The target was a STAS/SEC14 domain-containing protein from Catalimonadaceae.

Target sequence: MENTRIDWVQIDDADCLKFTFKDIFTHKEAMIASQEWKSSFQERVNNRFVVIFDAKAMKNYEPLARSVWQKTMTELKGQIESIWLVTDSKIIAAGAKIMSVFTSFNIKTVSAEENIILKKNSMAA

Starting binder sequence: MLRRRIRRKFKKLQRSEGNPEEAAKIMKEIIELYKEVDGDLTEEEVEELFKMLEEAAPVLLFFIYTLFGADQ

Modelled complex:
């Protein structure tokens, strides 16, 4: 029923779309979440949004789920302002540094959602 | 700076999904090239990434595969 949850949350007066992954991210979960993600962004096509991937409870994934998620991100990347990975893993945080350098996505990591800060640094380099 | 070599390694990594030994080998090559080119990782972060190679961290690979793949 609710392995992956999708919520709009407000942080520092910004609307953020949060995905909470749990246990195994399956193909079925990815199809459902992808459809909801696309619908939500389509309602406001001229807006860019912060995306939050809360992976603290995530343990694994199915390859077809990864394929769906990758395609969805390709389609929606023009509306993605930044991506925040919420994780306790130092390994994931270190990997995110490499991904931030070699992708055009603005990727940051925090250990808890309450540590996300969007207003302090409004200057884009 | 050889960003093109690192990007080619990420494409090769994409083909290793489902093969954790191959993924770890390719990730090691990426980390070694990244150290030579940019050097923005601390020694602790390098050690943590090498630990990922031993422990097969599927969640890290999920985000690498999706983010790098979507940017291409």
């Amino acid at each position: 029923m609710e392995n992956t949850r999708i919520d709009w949350v407000q942080i520092d007066d910004a609307d953020c779309l949060k995905f909470t992954f749990k246990d195994i991210f399956t193909h079925k979960e990815a199809m459902i979440a992808s459809q909801e993600w696309k619908s939500s962004f389509q309602e406001r096509v001229n807006n860019r949004f912060v995306v939050i991937f809360d992976a603290k409870a995530m343990k694994n994934y199915e390859p077809l789920a990864r394929s769906v998620w990758q395609k969805t991100m390709t389609e929606l990347k023009g509306q993605i302002e930044s991506i925040w990975l919420v994780t306790d893993s130092k390994i994931i945080a270190a990997g995110a540094k490499i991904m931030s350098v070699f992708t055009s996505f603005n990727i940051k990591t925090v250990s808890a959602e309450e540590n996300i800060i969007l207003k302090k640094n409004s200057m884009a380099a | 700076m050889l960003r093109r070599r690192i990007r080619r390694k990420f494409k090769k990594l994409q083909r290793s999904e489902g093969n954790p030994e191959e993924a770890a080998k390719i990730m090691k090559e990426i980390i070694e090239l990244y150290k030579e080119v940019d050097g923005d990782l601390t020694e602790e972060e390098v050690e943590e990434l090498f630990k990922m190679l031993e422990e097969a961290a599927p969640v890290l690979l999920f985000f690498i595969y999706t983010l790098f793949g979507a940017d291409q």

However plausible they look, the structures and binding effects described here were computed, not measured.

The first variant changed the binder's Leu41 to Glu, Phe62 to Met and Leu67 to Arg, and it badly underperformed the starting design in silico. In the binder's third helix, Phe62 had nestled among target residues Phe25, Met58, Tyr61, Arg66 and Trp69, while Leu67 had met the target's Met73, Met99, Phe105 and Ile107. Leu41, in a loop, had rested on target Lys97 and Ile98. No reliable bound structure emerged, but putting a charge into the greasy surroundings of position 67 was a plausible liability. The starting sequence remained the working design.

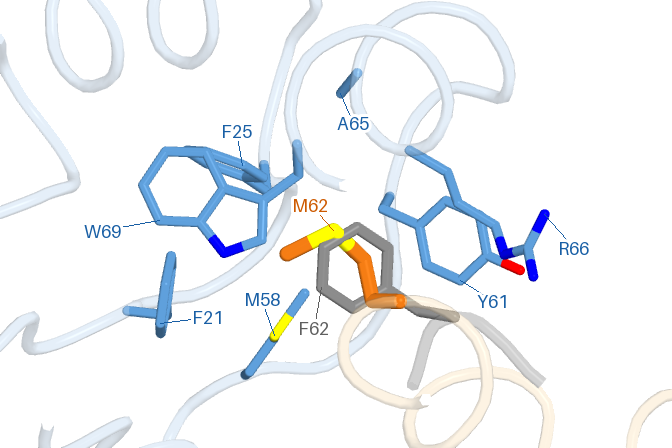
Binder Phe62 to Met, with the old side chain in gray, the new one in orange, and target residues including Phe25, Met58, Tyr61 and Trp69 in blue. The close-ups each come from a single predicted structure, whose polar contacts are dashed; some don't hold up in repeat predictions, and the text doesn't count them.

Lys12 to Glu together with Phe63 to Ile outperformed the working design in silico. Position 12, in the first helix, had no lasting contact with the target in either form. Phe63 had reached target Phe53, Ala55, Met58, Leu85 and Met99, whereas isoleucine kept only Leu85. Elsewhere, binder Phe10, Met52 and Ala56 picked up target Met99, Lys90 and Ile92, respectively, although binder Leu41 lost its contacts. The smaller side chain may have let the binder settle differently. Both substitutions were carried forward.

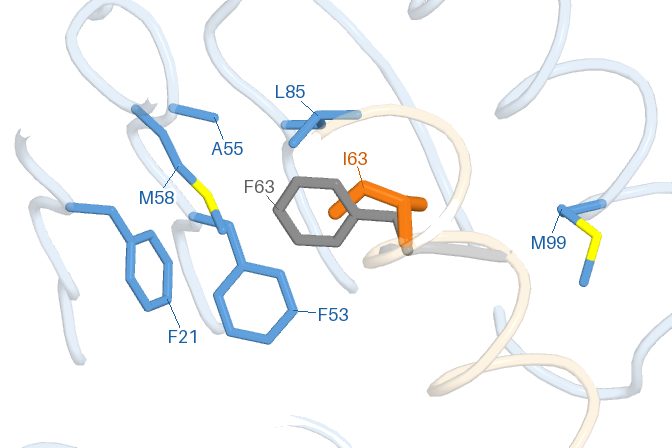
Binder Phe63 to Ile, shown with target Phe53, Ala55, Met58, Leu85 and Met99.

With Phe10 to Leu and Leu61 to Met, the next variant underperformed in silico and was dropped. Leucine at position 10, in the first helix, still touched target Met99 and Phe102 but no longer reached Ile98. Position 61 only grazed target Tyr61 before and after. The shorter reach at position 10 was the likelier cost, apparently not repaid by new contacts from binder Ala70 to target Gln70 and Thr74.

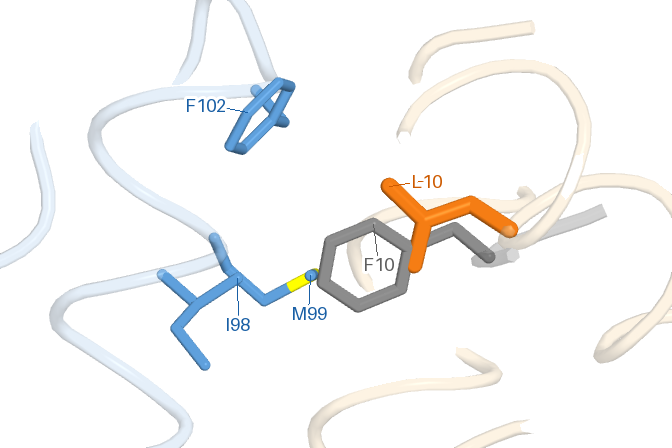
Binder Phe10 to Leu beside target Ile98, Met99 and Phe102.

A variant pairing Glu48 to Thr with Phe62 to Glu underperformed by a wide margin in silico. Glu48, in the third helix, had formed a salt bridge with target Lys90, which neutral threonine could not supply. Glutamate at 62 offered a carboxylate to the largely aromatic pocket that had held a ring. Either change could have hurt, and the complex was too uncertain to inspect. Neither was kept.

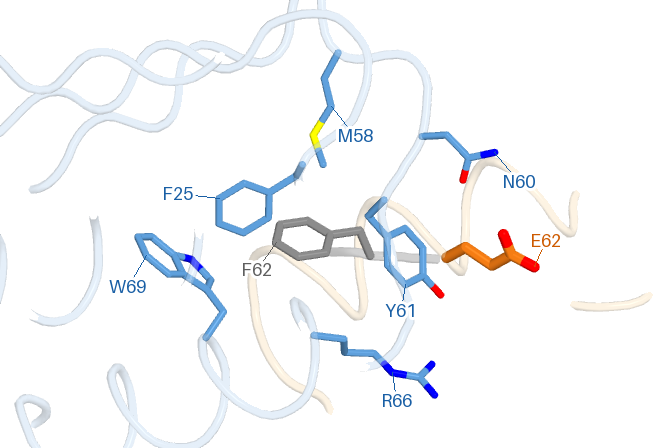
Binder Phe62 to Glu, shown with target Phe25, Met58, Tyr61, Arg66 and Trp69.

Next came Arg3 to Gln, Glu17 to Trp and Asp71 to Ser, which together greatly underperformed in silico and were discarded. Arg3 had leaned on target Phe102. From its loop, Glu17 had made a hydrogen bond to target Tyr61 and a salt bridge to target Arg66. Asp71, at the end of the third helix, had paired with target Lys77 and hydrogen-bonded to both the backbone and side chain of target Ser104. The variant could not be placed dependably, perhaps because both acidic anchors had gone at once.

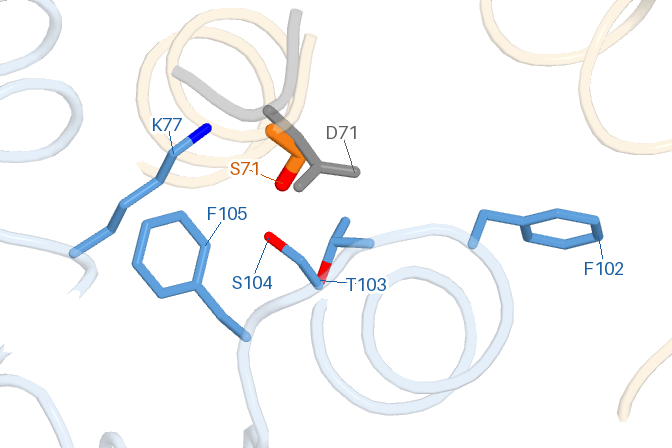
Binder Asp71 to Ser near target Lys77, Thr103, Ser104 and Phe105.

Changing Glu48 to Trp and Asp71 to Leu gave a variant that heavily underperformed in silico. Tryptophan lay against target Lys90 and Ile91, and leucine against target Phe102 and Thr103. However, the salt bridges to the target's Lys90 and Lys77 disappeared, as did the hydrogen bonds to its Ser104. Nonpolar contact seemed a poor exchange for these polar pairings, and both acids stayed.

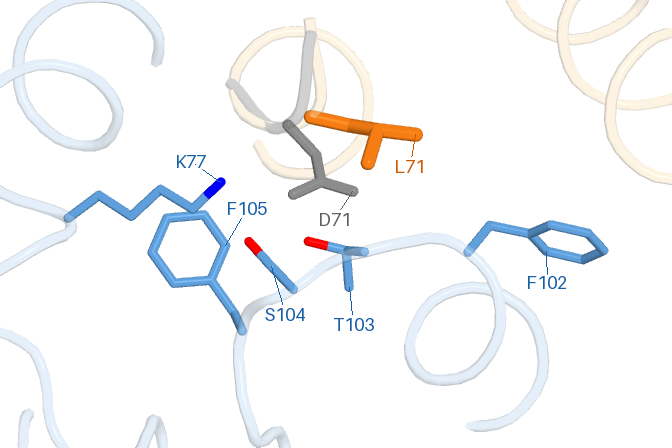
Binder Asp71 to Leu, shown with target Lys77, Phe102, Thr103 and Ser104.

The combination of Glu17 to Phe, Val59 to Ile and Phe68 to Ser severely underperformed in silico and was set aside. In the third helix, Val59 had fitted against target Met58, Lys59 and Ile92, and Phe68 had covered target Met99. The substitutions removed that ring, added bulk at 59 and took away the charged partner of target Arg66. Without a trustworthy model of the complex, their effects could not be traced.

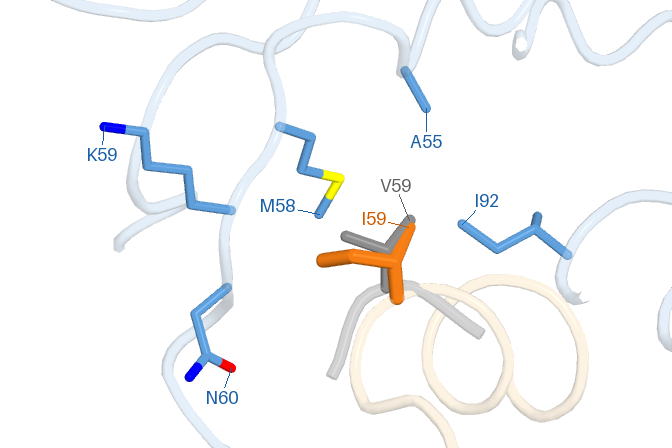
Binder Val59 to Ile among target Met58, Lys59, Asn60 and Ile92.

Leu49 to Phe plus Tyr65 to Asn, both in the third helix, sharply underperformed in silico. Phenylalanine kept leucine's contact with target Ile91 but lost Ala94. Asparagine stayed against target Arg66 and gained a backbone hydrogen bond with it, but gave up target Tyr61. A poorer fit at 49 or too little nonpolar surface at 65 could have been responsible. The working design was unchanged.

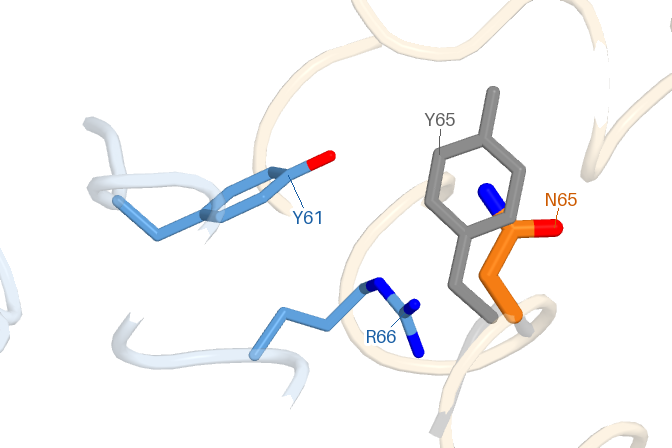
Binder Tyr65 to Asn beside target Tyr61 and Arg66.

Another variant carried Glu17 to Pro, Tyr34 to Trp and Phe62 to Gly. In silico, it underperformed drastically, and it was not retained. Tyr34, in the second helix, had touched target Ile98 and Phe102, but no credible bound arrangement showed what tryptophan did there. Glycine left no side chain to fill the aromatic pocket, and proline could not reproduce glutamate's bonds to target Tyr61 and Arg66, so both were reasonable suspects.

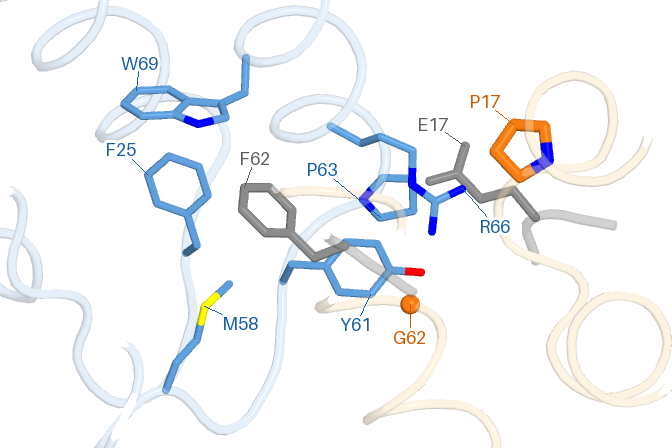
Binder Phe62 to Gly and Glu17 to Pro, shown with target Phe25, Tyr61, Pro63, Arg66 and Trp69.

The neighboring substitutions Ile64 to Val and Tyr65 to Leu outperformed the working design in silico. Valine held on to target Met99 and added Gly95. Leucine gave up target Tyr61 but lay along Arg66, with a backbone hydrogen bond to it, while binder Glu17 gained close contact with both of those residues. Asparagine at 65 had made the same contacts as leucine, so the hydrogen bond alone was an unlikely explanation. Leucine's nonpolar shape or the accompanying substitutions may have made the difference. Val64 and Leu65 joined the working design.

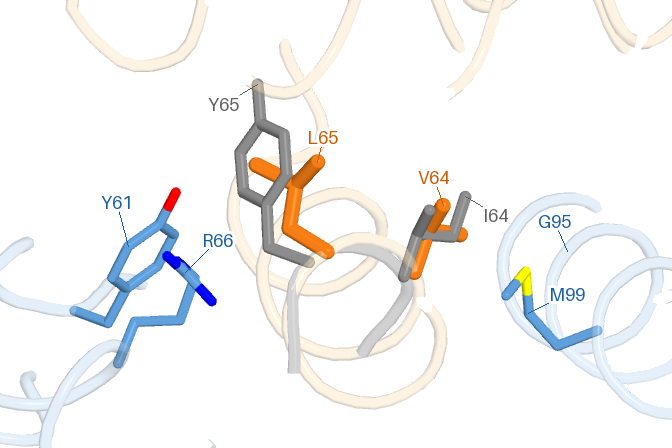
Binder Tyr65 to Leu and Ile64 to Val, shown with target Tyr61, Arg66, Gly95 and Met99.

Switching Ile63 to Leu and Leu65 to Ile produced a variant that underperformed by a large margin in silico. Position 63 still met target Leu85, and position 65 still met target Arg66, though without the backbone hydrogen bond. Farther away, binder Arg3 and Arg7 lost target Phe102. Moving the side chains' branch points may have shifted the binder, but the contacts did not fully explain so large an effect. Both substitutions were dropped.

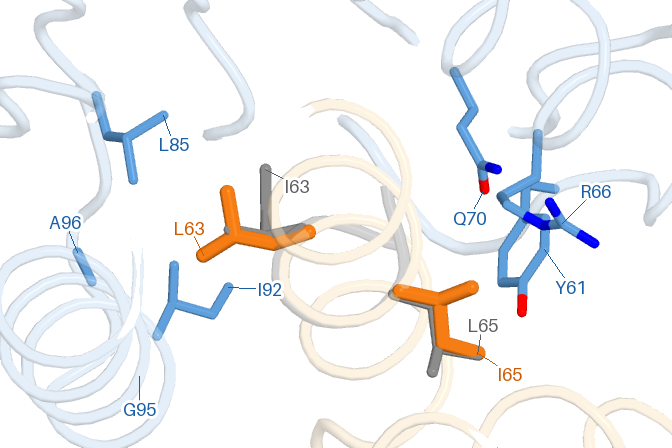
Binder Leu65 to Ile and Ile63 to Leu near target Tyr61, Arg66, Leu85 and Ile92.

With Asp40 to Glu and Phe68 to Trp, the binder outperformed the working design in silico, and both changes were kept. Aspartate, in a loop, had made no stable contact, whereas the longer glutamate reached target Lys97 to form a salt bridge. Tryptophan rested on target Met99 as phenylalanine had, while binder Leu67 lost target Met73. The new charge pair, the broader ring or both could have helped.

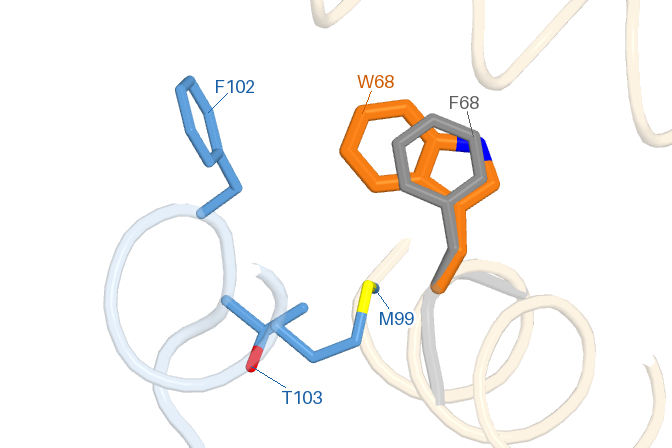
Binder Phe68 to Trp beside target Met99, Phe102 and Thr103.

Phe62 to Asp combined with Leu67 to Ile strongly underperformed in silico and was rejected. Leu67 had been touching target Met99, Phe105 and Ile107, but the new complex was too poorly defined to show isoleucine's contacts. A short, charged aspartate in place of the pocket-filling ring at 62 seemed the more disruptive change.

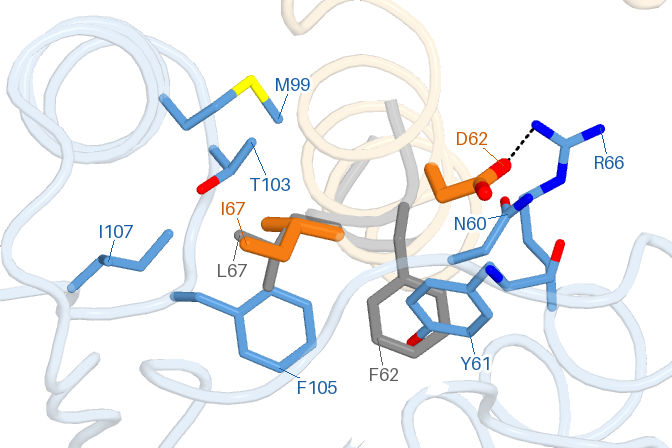
Binder Leu67 to Ile and Phe62 to Asp, shown with target Tyr61, Arg66, Met99, Phe105 and Ile107.

A variant with Ile6 to Gln, Phe62 to Leu and Trp68 to Asn greatly underperformed in silico. Leucine retained target Met58, Tyr61 and Arg66 but fell short of Phe25 and Trp69, and asparagine scarcely brushed target Met99. Glutamine stayed on target Phe102 and added a hydrogen bond to its backbone, while binder Arg3 and Arg7 lost that residue. Losing both aromatic side chains probably outweighed the new bond, and nothing was carried forward.

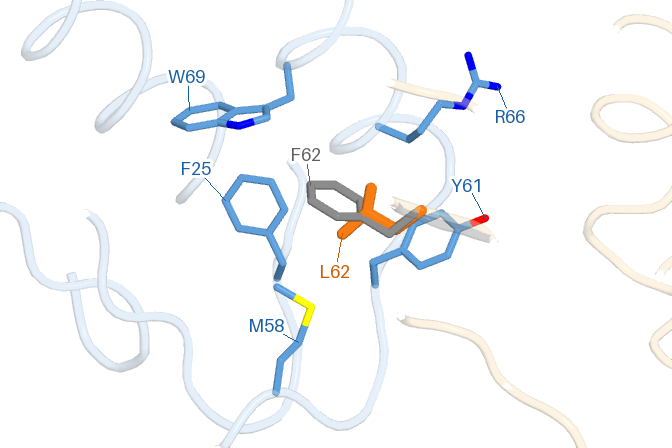
Binder Phe62 to Leu among target Phe25, Met58, Tyr61, Arg66 and Trp69.

When Pro58 to Ser accompanied Phe62 to Glu, the variant badly underperformed in silico. Serine kept little of proline's contact with target Asn60. Glutamate formed a salt bridge with target Arg66 and touched the target's Tyr61 and Pro63, but abandoned its Phe25, Met58 and Trp69. Binder Glu17 also lost its hydrogen bond to target Tyr61. A charge pair apparently could not replace a filled pocket, and the working design stood.

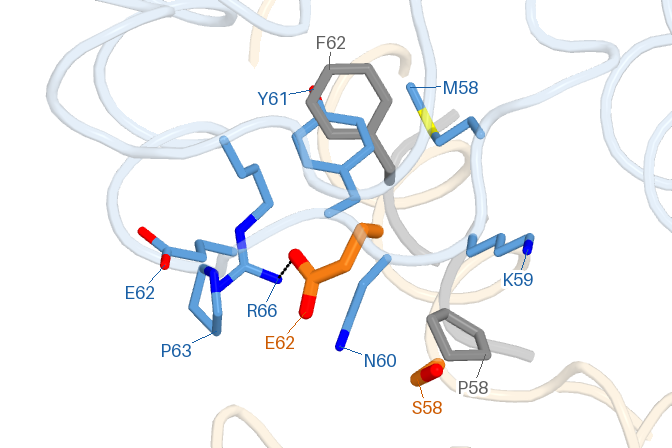
Binder Phe62 to Glu and Pro58 to Ser near target Met58, Asn60, Tyr61, Pro63 and Arg66.

Met1 to Ser, Ala24 to Thr and Leu67 to Phe together outperformed the working design in silico, and all were adopted. Positions 1 and 24 had no persistent target contacts before or after. Phenylalanine kept target Met99, Phe105 and Ile107 and extended to Phe53, Met73 and Ile83. Fuller occupation of this hydrophobic pocket was the likeliest benefit, although it was not tested alone. The gain came despite the loss of the salt bridge between binder Glu40 and target Lys97.

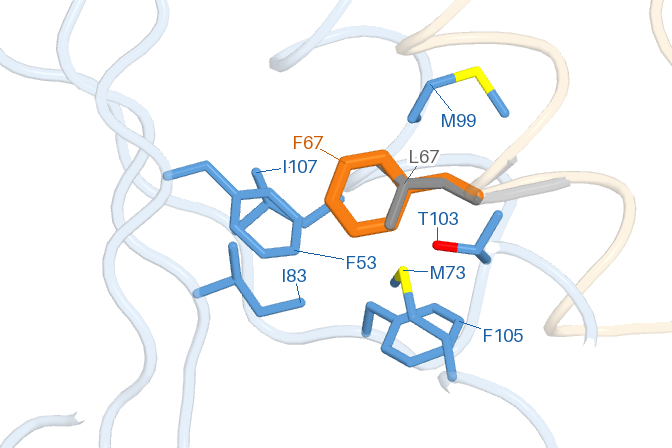
Binder Leu67 to Phe among target Phe53, Met73, Ile83, Met99, Phe105 and Ile107.

Arg4 to Glu with Ala56 to Gln roughly matched the working design in silico. Position 4, in the first helix, held no consistent contact either way. Glutamine at 56 traded alanine's contact with target Ile92 for one with Ile91 and a hydrogen bond to target Ser89, seemingly an even exchange. Neither substitution was kept.

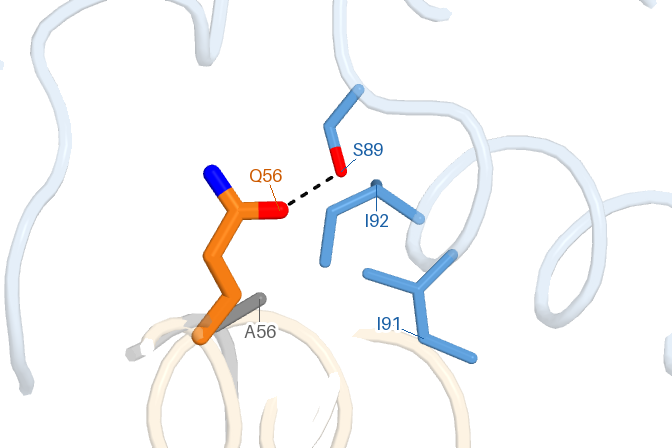
Binder Ala56 to Gln beside target Ser89, Ile91 and Ile92.

The best design overall therefore carried Met1 to Ser, Lys12 to Glu, Ala24 to Thr, Asp40 to Glu, Phe63 to Ile, Ile64 to Val, Tyr65 to Leu, Leu67 to Phe and Phe68 to Trp. It far outperformed the starting design in silico, and its interface was predicted with confidence.

Final binder sequence: SLRRRIRRKFKELQRSEGNPEEATKIMKEIIELYKEVDGELTEEEVEELFKMLEEAAPVLLFIVLTFWGADQ

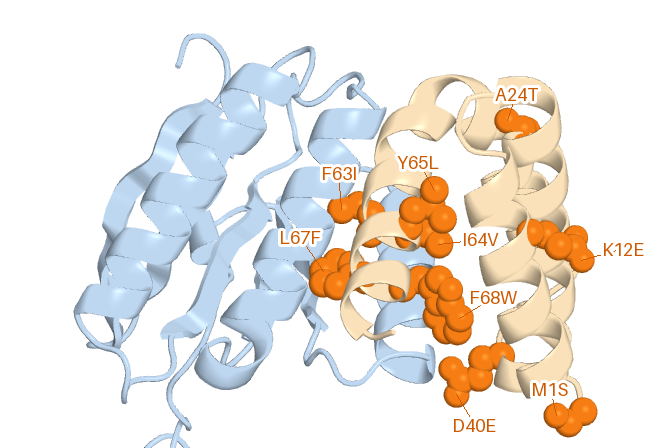
The final complex, with the target in pale blue, the binder in pale orange and the side chains that differ from the start as orange spheres.

Against this target, the predictions favored a largely hydrophobic third helix with two pocket-filling rings: Phe62 against target Phe25, Met58, Tyr61 and Trp69, and Phe67 against target Phe53, Met73, Ile83 and Phe105. Between them, they favored the more compact Ile63, Val64 and Leu65, with shape apparently mattering as much as size. They also favored aromatic side chains at binder positions 10, 34 and 68, over the target patch formed by Ile98, Met99 and Phe102. Around this core, the preferred designs kept acids facing basic residues: binder Glu17, Glu48 and Asp71 opposite target Arg66, Lys90 and Lys77, respectively.

The predictions argued against removing those acids, exchanging the branching patterns at 63 and 65, or putting small polar residues at 65 or 68. Because substitutions always came in groups, each single-position preference remained an inference. The most consistent one concerned binder Phe62, since every variant that replaced it greatly underperformed in silico.